# Mutating a minibinder against anaerobic ribonucleoside-triphosphate reductase-activating protein

The starting design is a 67-residue minibinder with an N-terminal loop and three helices. Modelling cannot place it reliably on its target, anaerobic ribonucleoside-triphosphate reductase-activating protein. All structures and binding effects here come from computation, not experiment.

Target sequence: MHIADYKKFDVLNGKGLRNSLFTSGCTHHCKGCFNAATWNFAYGVPYTREFEDQVIADLQVEDIRVAGLSILGGEPFQNVDGLLGLVRRVRAECPGKDIWIWSGYTFEEILADASRTELLAYCDVLIDGRFMLERRNLKLKWRGSENQRVLDVRESLRERAAVWLKSERDGL

Starting design: NNRYMTREEIFQILYDYLEDMVRRYKRKGLTADQIRAKLMPLWVKLFESYGYGAEARATFEYVLENA

This is the structural model for those sequences.
């Protein structure tokens, strides 16, 4: 797995102050994509154990506390094997930190794949759906186009249906 | 990720976060000088990264005084 970017103390990618990990690799190739360089699975730097240790340590910092980890990129669900180790460590070593994840897949598409469902089960919030330039809306929080959703993962998995995060009712 | 936030929304998030951090350290018994030494360098950098460099120190001092 390769890392396109890693932003500490990010306010743009999820609720609260967060650390944001941008994975490389995407086959969606959405029209109007802002960063086509991230389509390349080899773009950026290799994901190493030392980098993973740094991500975990950064979540544990007490001087400026972050709410959690945001996972974006190209397409995180095309890097499941690389991300499973990280999200398991966040749950084990970073109590009280949440995980937000963005995907061009829908919740329903993710559930059709057992390994993607396993990764999703570690996350608290899913922003799902492909960016659609024709449905772009700059007033939306956390999502770029009106077709995308902000889902409560726990409730969505329990119901086996998309459930909007209550605090993020944009477009309901 | 193609979402958009206004300048005012970003400022309010940063302000609320600073306020929470200052209150937490006050409850732990740190003095204003200790809180300034611990947080001001990081806070100024954070504010600058979002285009609020001019506001950073004054906002910090206001929050430190009033949180």
């Amino acid at each position: 797995m390769h890392i396109a970017d890693y932003k500490k103390f990010d306010v743009l990618n999820g609720k609260g102050l967060r650390n944001s990990l941008f994975t490389s690799g995407c086959t969606h190739h959405c029209k109007g994509c802002f960063n086509a360089a991230t389509w390349n699975f080899a773009y950026g730097v290799p994901y190493t154990r030392e980098f993973e240790d740094q991500v975990i340590a950064d979540l544990q910092v007490e001087d400026i506390r972050v709410a959690g980890l945001s996972i974006l990129g190209g397409e995180p669900f095309q890097n499941v094997d690389g991300l499973l180790g990280l999200v398991r460590r966040v749950r084990a070593e970073c109590p009280g930190k949440d995980i937000w994840i963005w995907s061009g897949y829908t919740f329903e598409e993710i559930l059709a794949d057992a390994s993607r469902t396993e990764l999703l089960a570690y996350c608290d919030v899913l922003i799902d759906g492909r960016f659609m330039l024709e449905r772009r809306n700059l007033k939306l929080k956390w999502r770029g186009s009106e077709n995308q959703r902000v889902l409560d993962v726990r409730e969505s998995l329990r119901e086996r249906a998309a459930v909007w995060l209550k605090s993020e009712r944009d477009g309901l | 990720n193609n979402r958009y936030m206004t300048r005012e929304e970003i400022f309010q998030i940063l302000y609320d976060y600073l306020e929470d951090m200052v209150r937490r350290y006050k409850r732990k018994g740190l003095t204003a000088d200790q809180i300034r030494a611990k947080l001001m360098p990081l806070w100024v950098k954070l504010f600058e990264s979002y285009g609020y460099g001019a506001e950073a120190r004054a906002t910090f001092e206001y929050v430190l005084e009033n949180a």

Each variant is made from, and compared with, the working design, meaning the best so far. Mutations are always in the binder, and target residues are identified as such.

## Arg3→Leu/Leu46→Glu

Arg3 lies in the N-terminal loop and Leu46 in helix 2, neither with assignable contacts. Mutating both is predicted to weaken binding, so the starting design stays. The variant's placement is also uncertain, leaving no contacts to explain the loss.

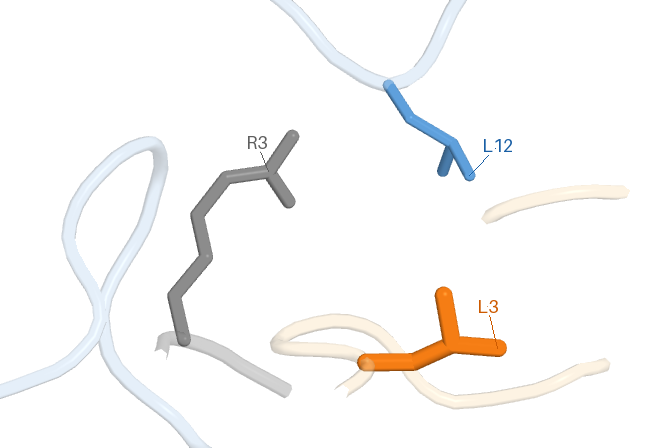
Arg3→Leu near target Leu12, with the old binder overlaid on the new pose, the old side chain gray, the new one orange and the target blue. Each close-up shows one of several predicted models, with close polar atoms joined by dashes; the text counts only contacts that most of the models share.

## Asn2→Ile/Tyr25→Lys

Loop residue Asn2 and Tyr25 of helix 1 likewise have no established partners. The pair is predicted to be tolerated, without benefit, and is not kept. Ile2 grazes target Arg143 and Gly144, while Lys25 forms a salt bridge with target Asp63.

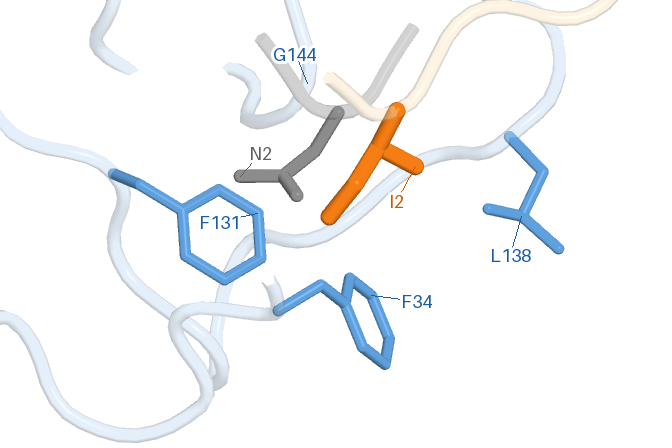
Asn2→Ile among target Phe34, Phe131, Leu138 and Gly144.

## Ile10→Leu/Tyr25→Asn

Both mutations fall in helix 1, whose contacts remain undefined. Predicted binding is about the same, and the starting design stands. Leu10 only brushes target Val11 and Leu12, and Asn25 finds no lasting partner.

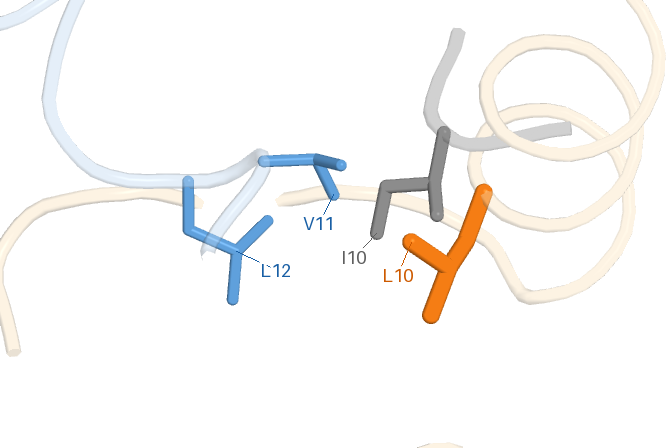
Ile10→Leu beside target Val11 and Leu12.

## Arg3→Glu/Tyr17→Val

This variant of the still unplaced design reverses a loop charge and shrinks a helix 1 side chain. The result is a large predicted gain, and it becomes the working design. Glu3 rests against target Leu138, and Val17 makes a hydrophobic contact with target Leu17. Either mutation, or both, could be responsible.

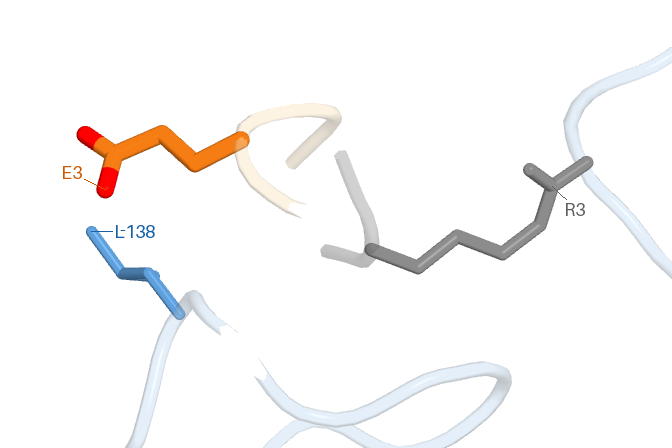
Arg3→Glu near target Leu138, with the old binder overlaid on the new pose.

## Glu3→Ser/Tyr52→Phe

Glu3 touches target Leu138, whereas Tyr52 in helix 3 has no persistent target contact. These mutations are expected to help, and both are carried forward. Ser3 lies against target Trp142 and hydrogen-bonds to its backbone. Binder Glu9 gains a salt bridge with target Lys141, although Asn2 leaves target Leu12. A small polar residue may seat the loop better, but an indirect contribution from Phe52, still off the interface, cannot be excluded.

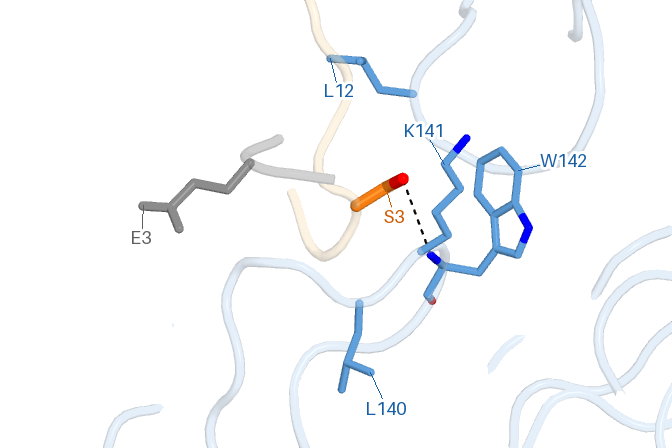
Glu3→Ser near target Leu12, Leu140, Lys141 and Trp142, with the old binder overlaid on the new pose.

## Tyr4→Gln/Tyr50→Leu

Loop residue Tyr4 packs against target Lys139 and pairs its backbone with target Leu140. Tyr50, in helix 2, covers target Val11 and hydrogen-bonds to the target backbone at Phe9 and Val11. Replacing both is predicted to be damaging, so the tyrosines stay. Gln4 and Leu50 make only glancing contacts, probably because both lack the ring's reach and leucine has no hydroxyl.

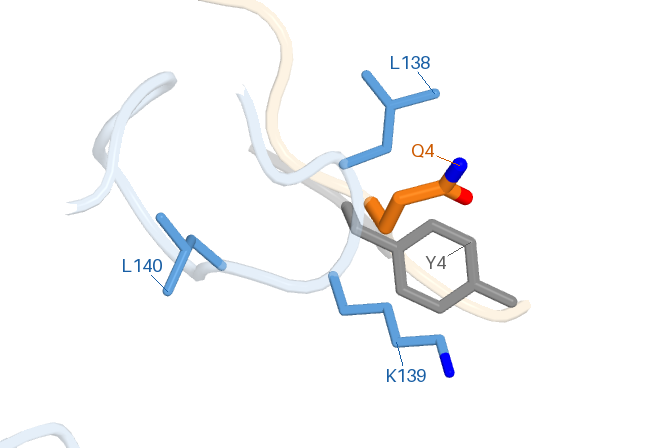
Tyr4→Gln beside target Leu138, Lys139 and Leu140.

## Ile13→Val/Val17→Tyr

In helix 1, Ile13 contacts target Val11 and Gly16, and Val17 contacts target Leu17. Trimming the first and restoring tyrosine at the second is predicted to strengthen binding, giving a new working design. Val13 keeps the same partners, while Tyr17 spreads across target Gly16, Leu17 and Ala67. Binder Tyr4 adds a backbone hydrogen bond to target Lys141. Broader packing may explain the gain, which cautions against crediting the earlier one to removing Tyr17.

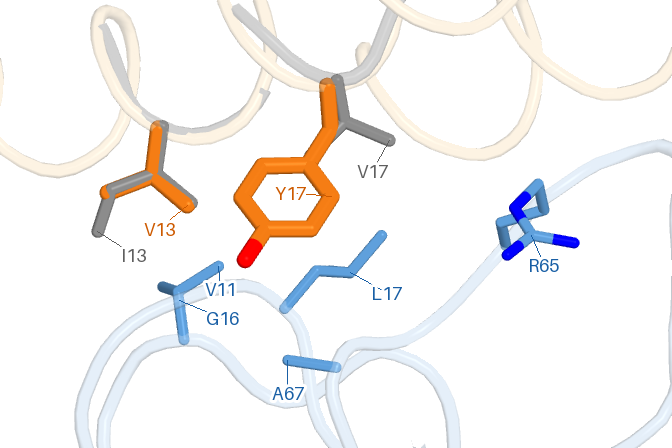
Ile13→Val/Val17→Tyr with target Val11, Gly16, Leu17, Arg65 and Ala67.

## Tyr17→Arg/Met21→Ile

Tyr17 covers that nonpolar patch, and Met21, one turn along, lies against target Asp63 and Arg65. This pair is expected to hurt badly and is discarded. Arg17 scarcely reaches target Leu17, Ile21 has no stable partner, and the binder's loop loses contacts. A charged side chain plausibly suits the patch poorly, though its effect is not isolated.

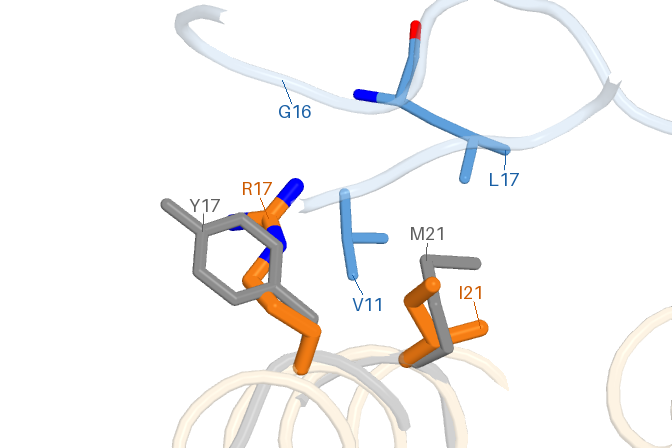
Tyr17→Arg/Met21→Ile near target Val11, Gly16 and Leu17, with the old binder overlaid on the new pose.

## Asn2→Tyr

Asn2 sits against target Arg143, their backbones hydrogen-bonded. Tyrosine here brings a large predicted loss and is not adopted. Tyr2 makes no lasting contact, binder Ser3 stops packing against target Trp142, and Tyr4 trades its backbone pairing with target Leu140 for other contacts. The bulky ring seems to push the loop out of register.

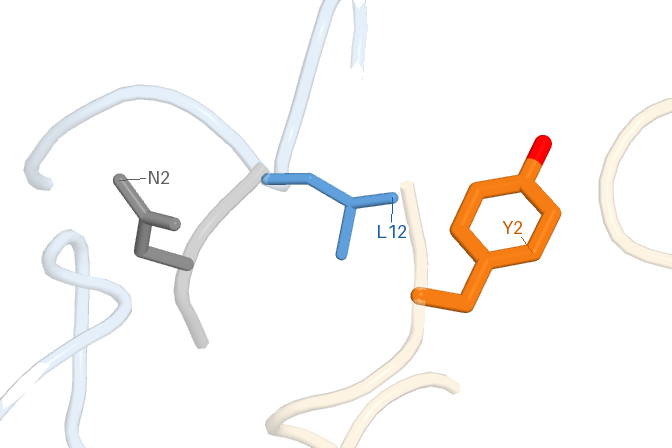
Asn2→Tyr near target Leu12, with the old binder overlaid on the new pose.

## Glu9→Trp

Glu9, in helix 1, supplies the salt bridge to target Lys141. Tryptophan is predicted to weaken binding sharply, so glutamate remains. Trp9 packs against target Trp142, but the charge pair disappears and the binder's first three residues lose contacts. The new packing apparently cannot repay those losses.

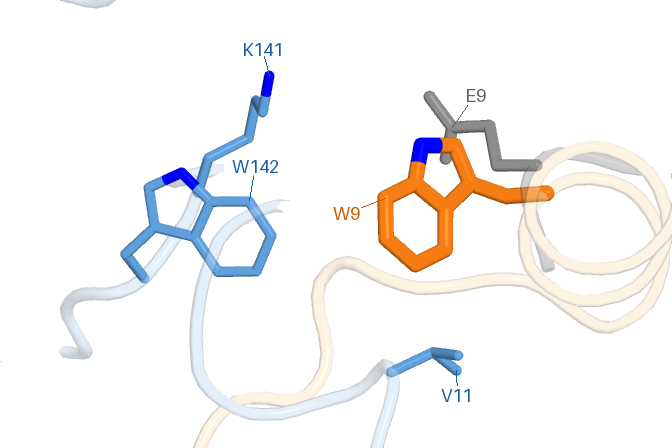
Glu9→Trp with target Val11, Lys141 and Trp142.

## Tyr17→Trp/Met21→Gln

Tyr17 contacts target Gly16, Leu17 and Ala67, and Met21 contacts target Asp63 and Arg65. The replacements are predicted to be severely damaging and are dropped. Trp17 meets target Leu17 and Ile64 and hydrogen-bonds to the target backbone at Arg65, while Gln21 only skims the surface. Binder Leu14 and Leu46 gain contacts as Asn1, Asn2 and Leu39 lose theirs, suggesting that the whole binder shifts, perhaps to accommodate the larger ring.

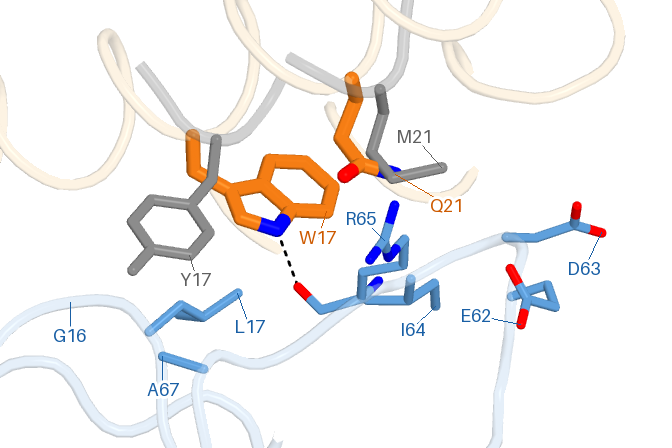
Tyr17→Trp/Met21→Gln with target Gly16, Leu17, Glu62 through Arg65, and Ala67.

## Asn2→Tyr/Arg24→Gln

Asn2 pairs with target Arg143, while Arg24 of helix 1 lies against target Arg65 despite their like charges. The predicted loss is large, and neither mutation is kept. Tyr2 now reaches target Phe34, and Gln24 hardly contacts target Arg65. The loop rearranges much as with Asn2→Tyr alone, so that mutation could account for the result.

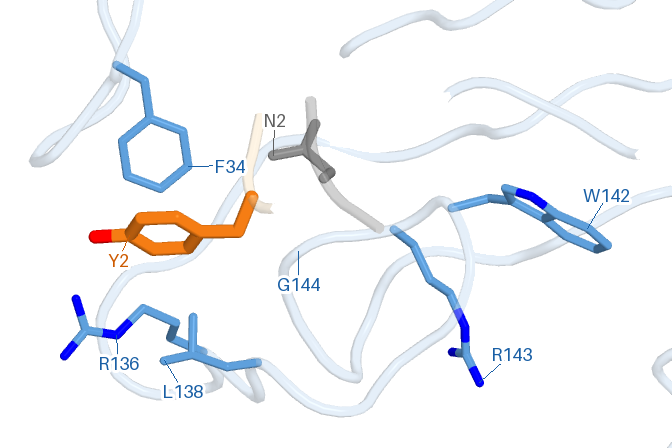
Asn2→Tyr among target Phe34, Arg136, Leu138 and Trp142 through Gly144.

## Asn1→Leu/Arg24→Gln

The terminal Asn1 touches target Leu12, and Arg24 still neighbours target Arg65. This combination is expected to hurt and is set aside. Gln24 hydrogen-bonds to target Arg65, but Leu1 makes only faint contacts, and the loop loses hydrogen bonds to target Lys141 and Arg143. A looser loop may outweigh any relief of charge repulsion.

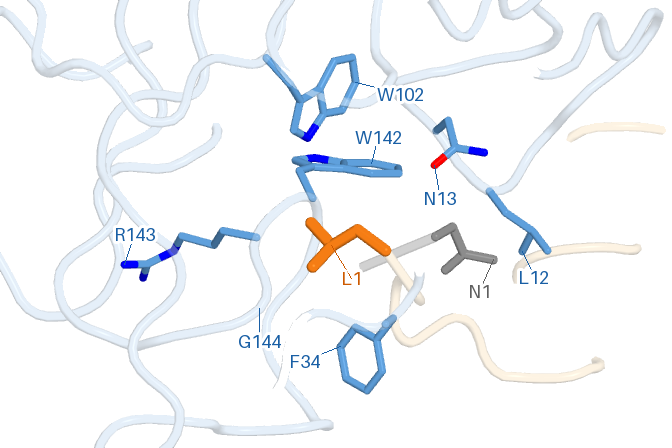
Asn1→Leu among target Leu12, Asn13, Phe34, Trp102 and Trp142 through Gly144.

## Met21→Ala

Met21 extends a long nonpolar side chain against the charged target residues Asp63 and Arg65. Shortening it is predicted to be advantageous, and this variant becomes the working design. Ala21 just grazes target Asp63, and the packing of Asn1 with target Leu12 and Tyr17 with target Ala67 lapses. However, binder Arg24 gains a salt bridge with target Glu62 and a hydrogen bond to its backbone. Alanine probably gives the arginine room to reach a complementary charge.

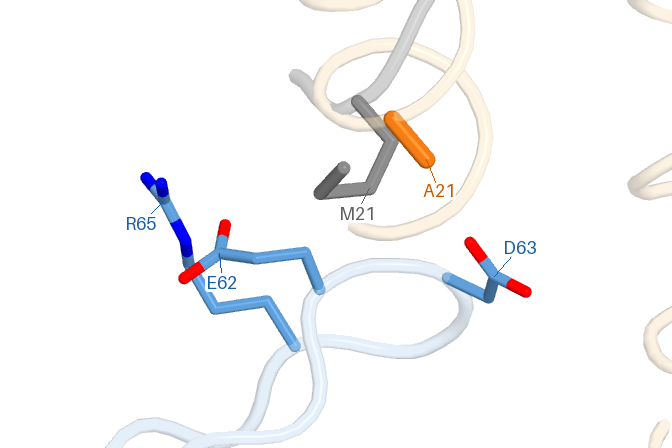
Met21→Ala beside target Glu62, Asp63 and Arg65.

## Ser3→Val

Ser3 both touches and hydrogen-bonds to target Trp142. Valine is predicted to be tolerated, with no advantage, so serine stays. Val3 packs against target Leu12 and Trp142, which may offset the missing hydroxyl and the loop's lost hydrogen bonds to target Lys141 and Arg143.

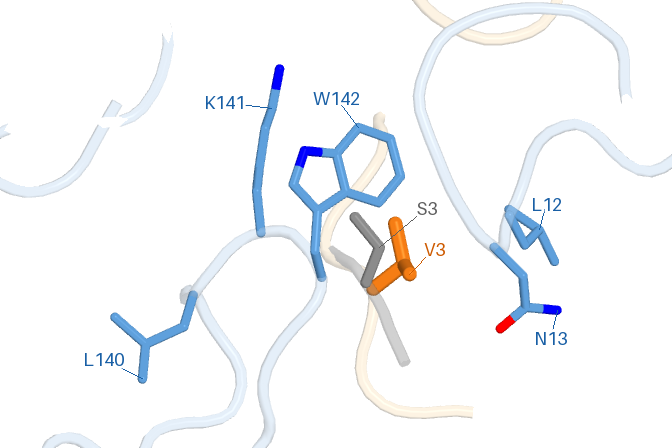
Ser3→Val with target Leu12, Asn13 and Leu140 through Trp142.

## Tyr17→Phe/Leu42→Val

Tyr17 rests on target Gly16 and Leu17, and Leu42 of helix 2 on target Asp63 and Ile64. Predicted binding hardly changes, and the working design is retained. Phe17 additionally reaches target Val66 and Ala67, whereas Val42 keeps only target Ile64 and Asn2 loses its bond to target Arg143. Gains and losses may cancel, and the Tyr17 hydroxyl appears dispensable.

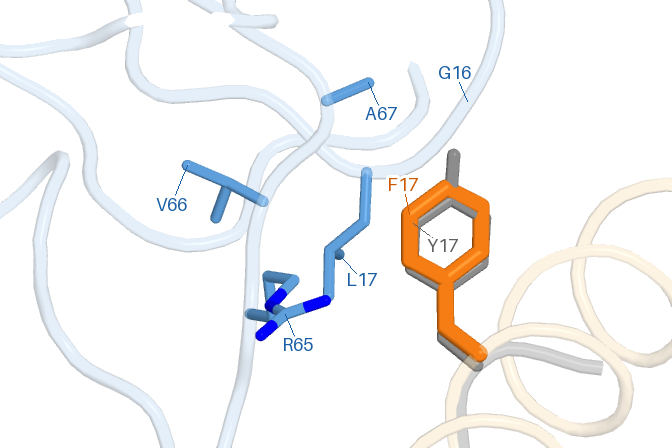
Tyr17→Phe with target Gly16, Leu17, Arg65, Val66 and Ala67.

## Ile10→Asn/Leu42→His

Ile10 contacts target Val11, while Leu42 spans target Asp63 and Ile64. Making both polar gives a predicted loss, so neither change is kept. Asn10 still meets target Val11 and His42 target Ile64, but polar groups presumably match these aliphatic partners less well. Binder Asn2 again loses its bond to target Arg143.

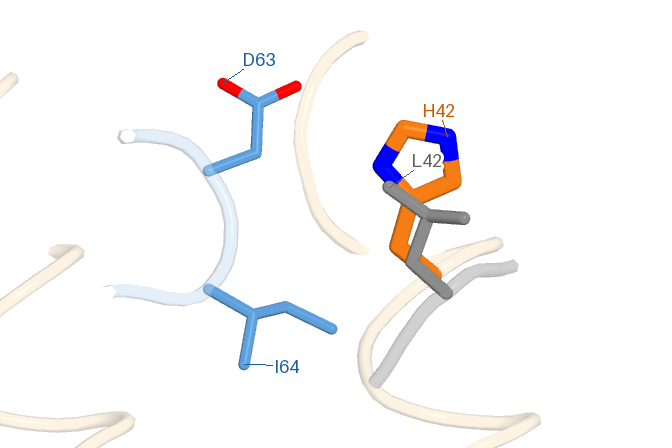
Leu42→His beside target Asp63 and Ile64.

## Ser3→Glu/Trp43→Leu

Ser3 holds target Trp142, while Trp43 in helix 2 covers target Ile64 and hydrogen-bonds to the target backbone at Asp63. The pair is predicted to weaken binding greatly and is rejected. Glu3 turns to target Leu138, the loop loses backbone hydrogen bonds, and Leu43 has no consistent contact. Glu3 appeared in an earlier favourable variant, so losing the indole may matter more, but the effects are not separated.

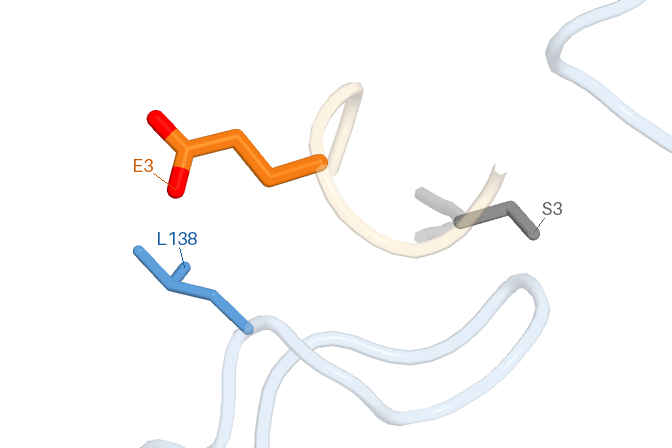
Ser3→Glu near target Leu138, with the old binder overlaid on the new pose.

## Arg3→Ser/Ile13→Val/Met21→Ala/Tyr52→Phe

The best design overall is the one reached with Met21→Ala, carrying these four net mutations. It has a confidently modelled interface and a large predicted gain over the start.

Final design: NNSYMTREEIFQVLYDYLEDAVRRYKRKGLTADQIRAKLMPLWVKLFESYGFGAEARATFEYVLENA

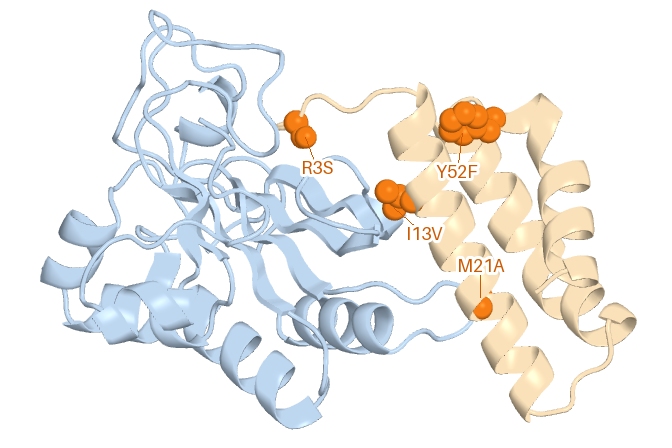
The final complex, with the target pale blue, the binder pale orange and side chains that differ from the start as orange spheres.

## What this target wants from a binder

The predictions favour an N-terminal loop that pairs its backbone with target Leu140 through Arg143. That arrangement uses Asn2, a small residue such as serine or valine at position 3, and Tyr4, with Glu9 nearby to meet target Lys141.

The target's nonpolar surface around Phe9, Val11, Leu12, Gly16 and Leu17 is best matched by hydrophobic side chains: Met5, Ile10, Val13, Leu46 and tyrosine, or perhaps phenylalanine, at position 17. Binder Tyr50 adds hydrogen bonds to the target backbone there.

Around target Glu62 through Arg65, the predictions favour alanine at position 21, with Arg24 and Lys38 meeting the acidic residues. Binder Tyr25 and Trp43 provide hydrogen bonds and packing, supported by Leu39 and Leu42. Some of these roles rest on modelled contacts alone.

The predictions disfavour bulky aromatics at positions 2 and 9. On the less direct evidence of paired mutations, they also discourage arginine or tryptophan at 17, polar residues at 10 and 42, and removal of the rings at 4, 43 and 50.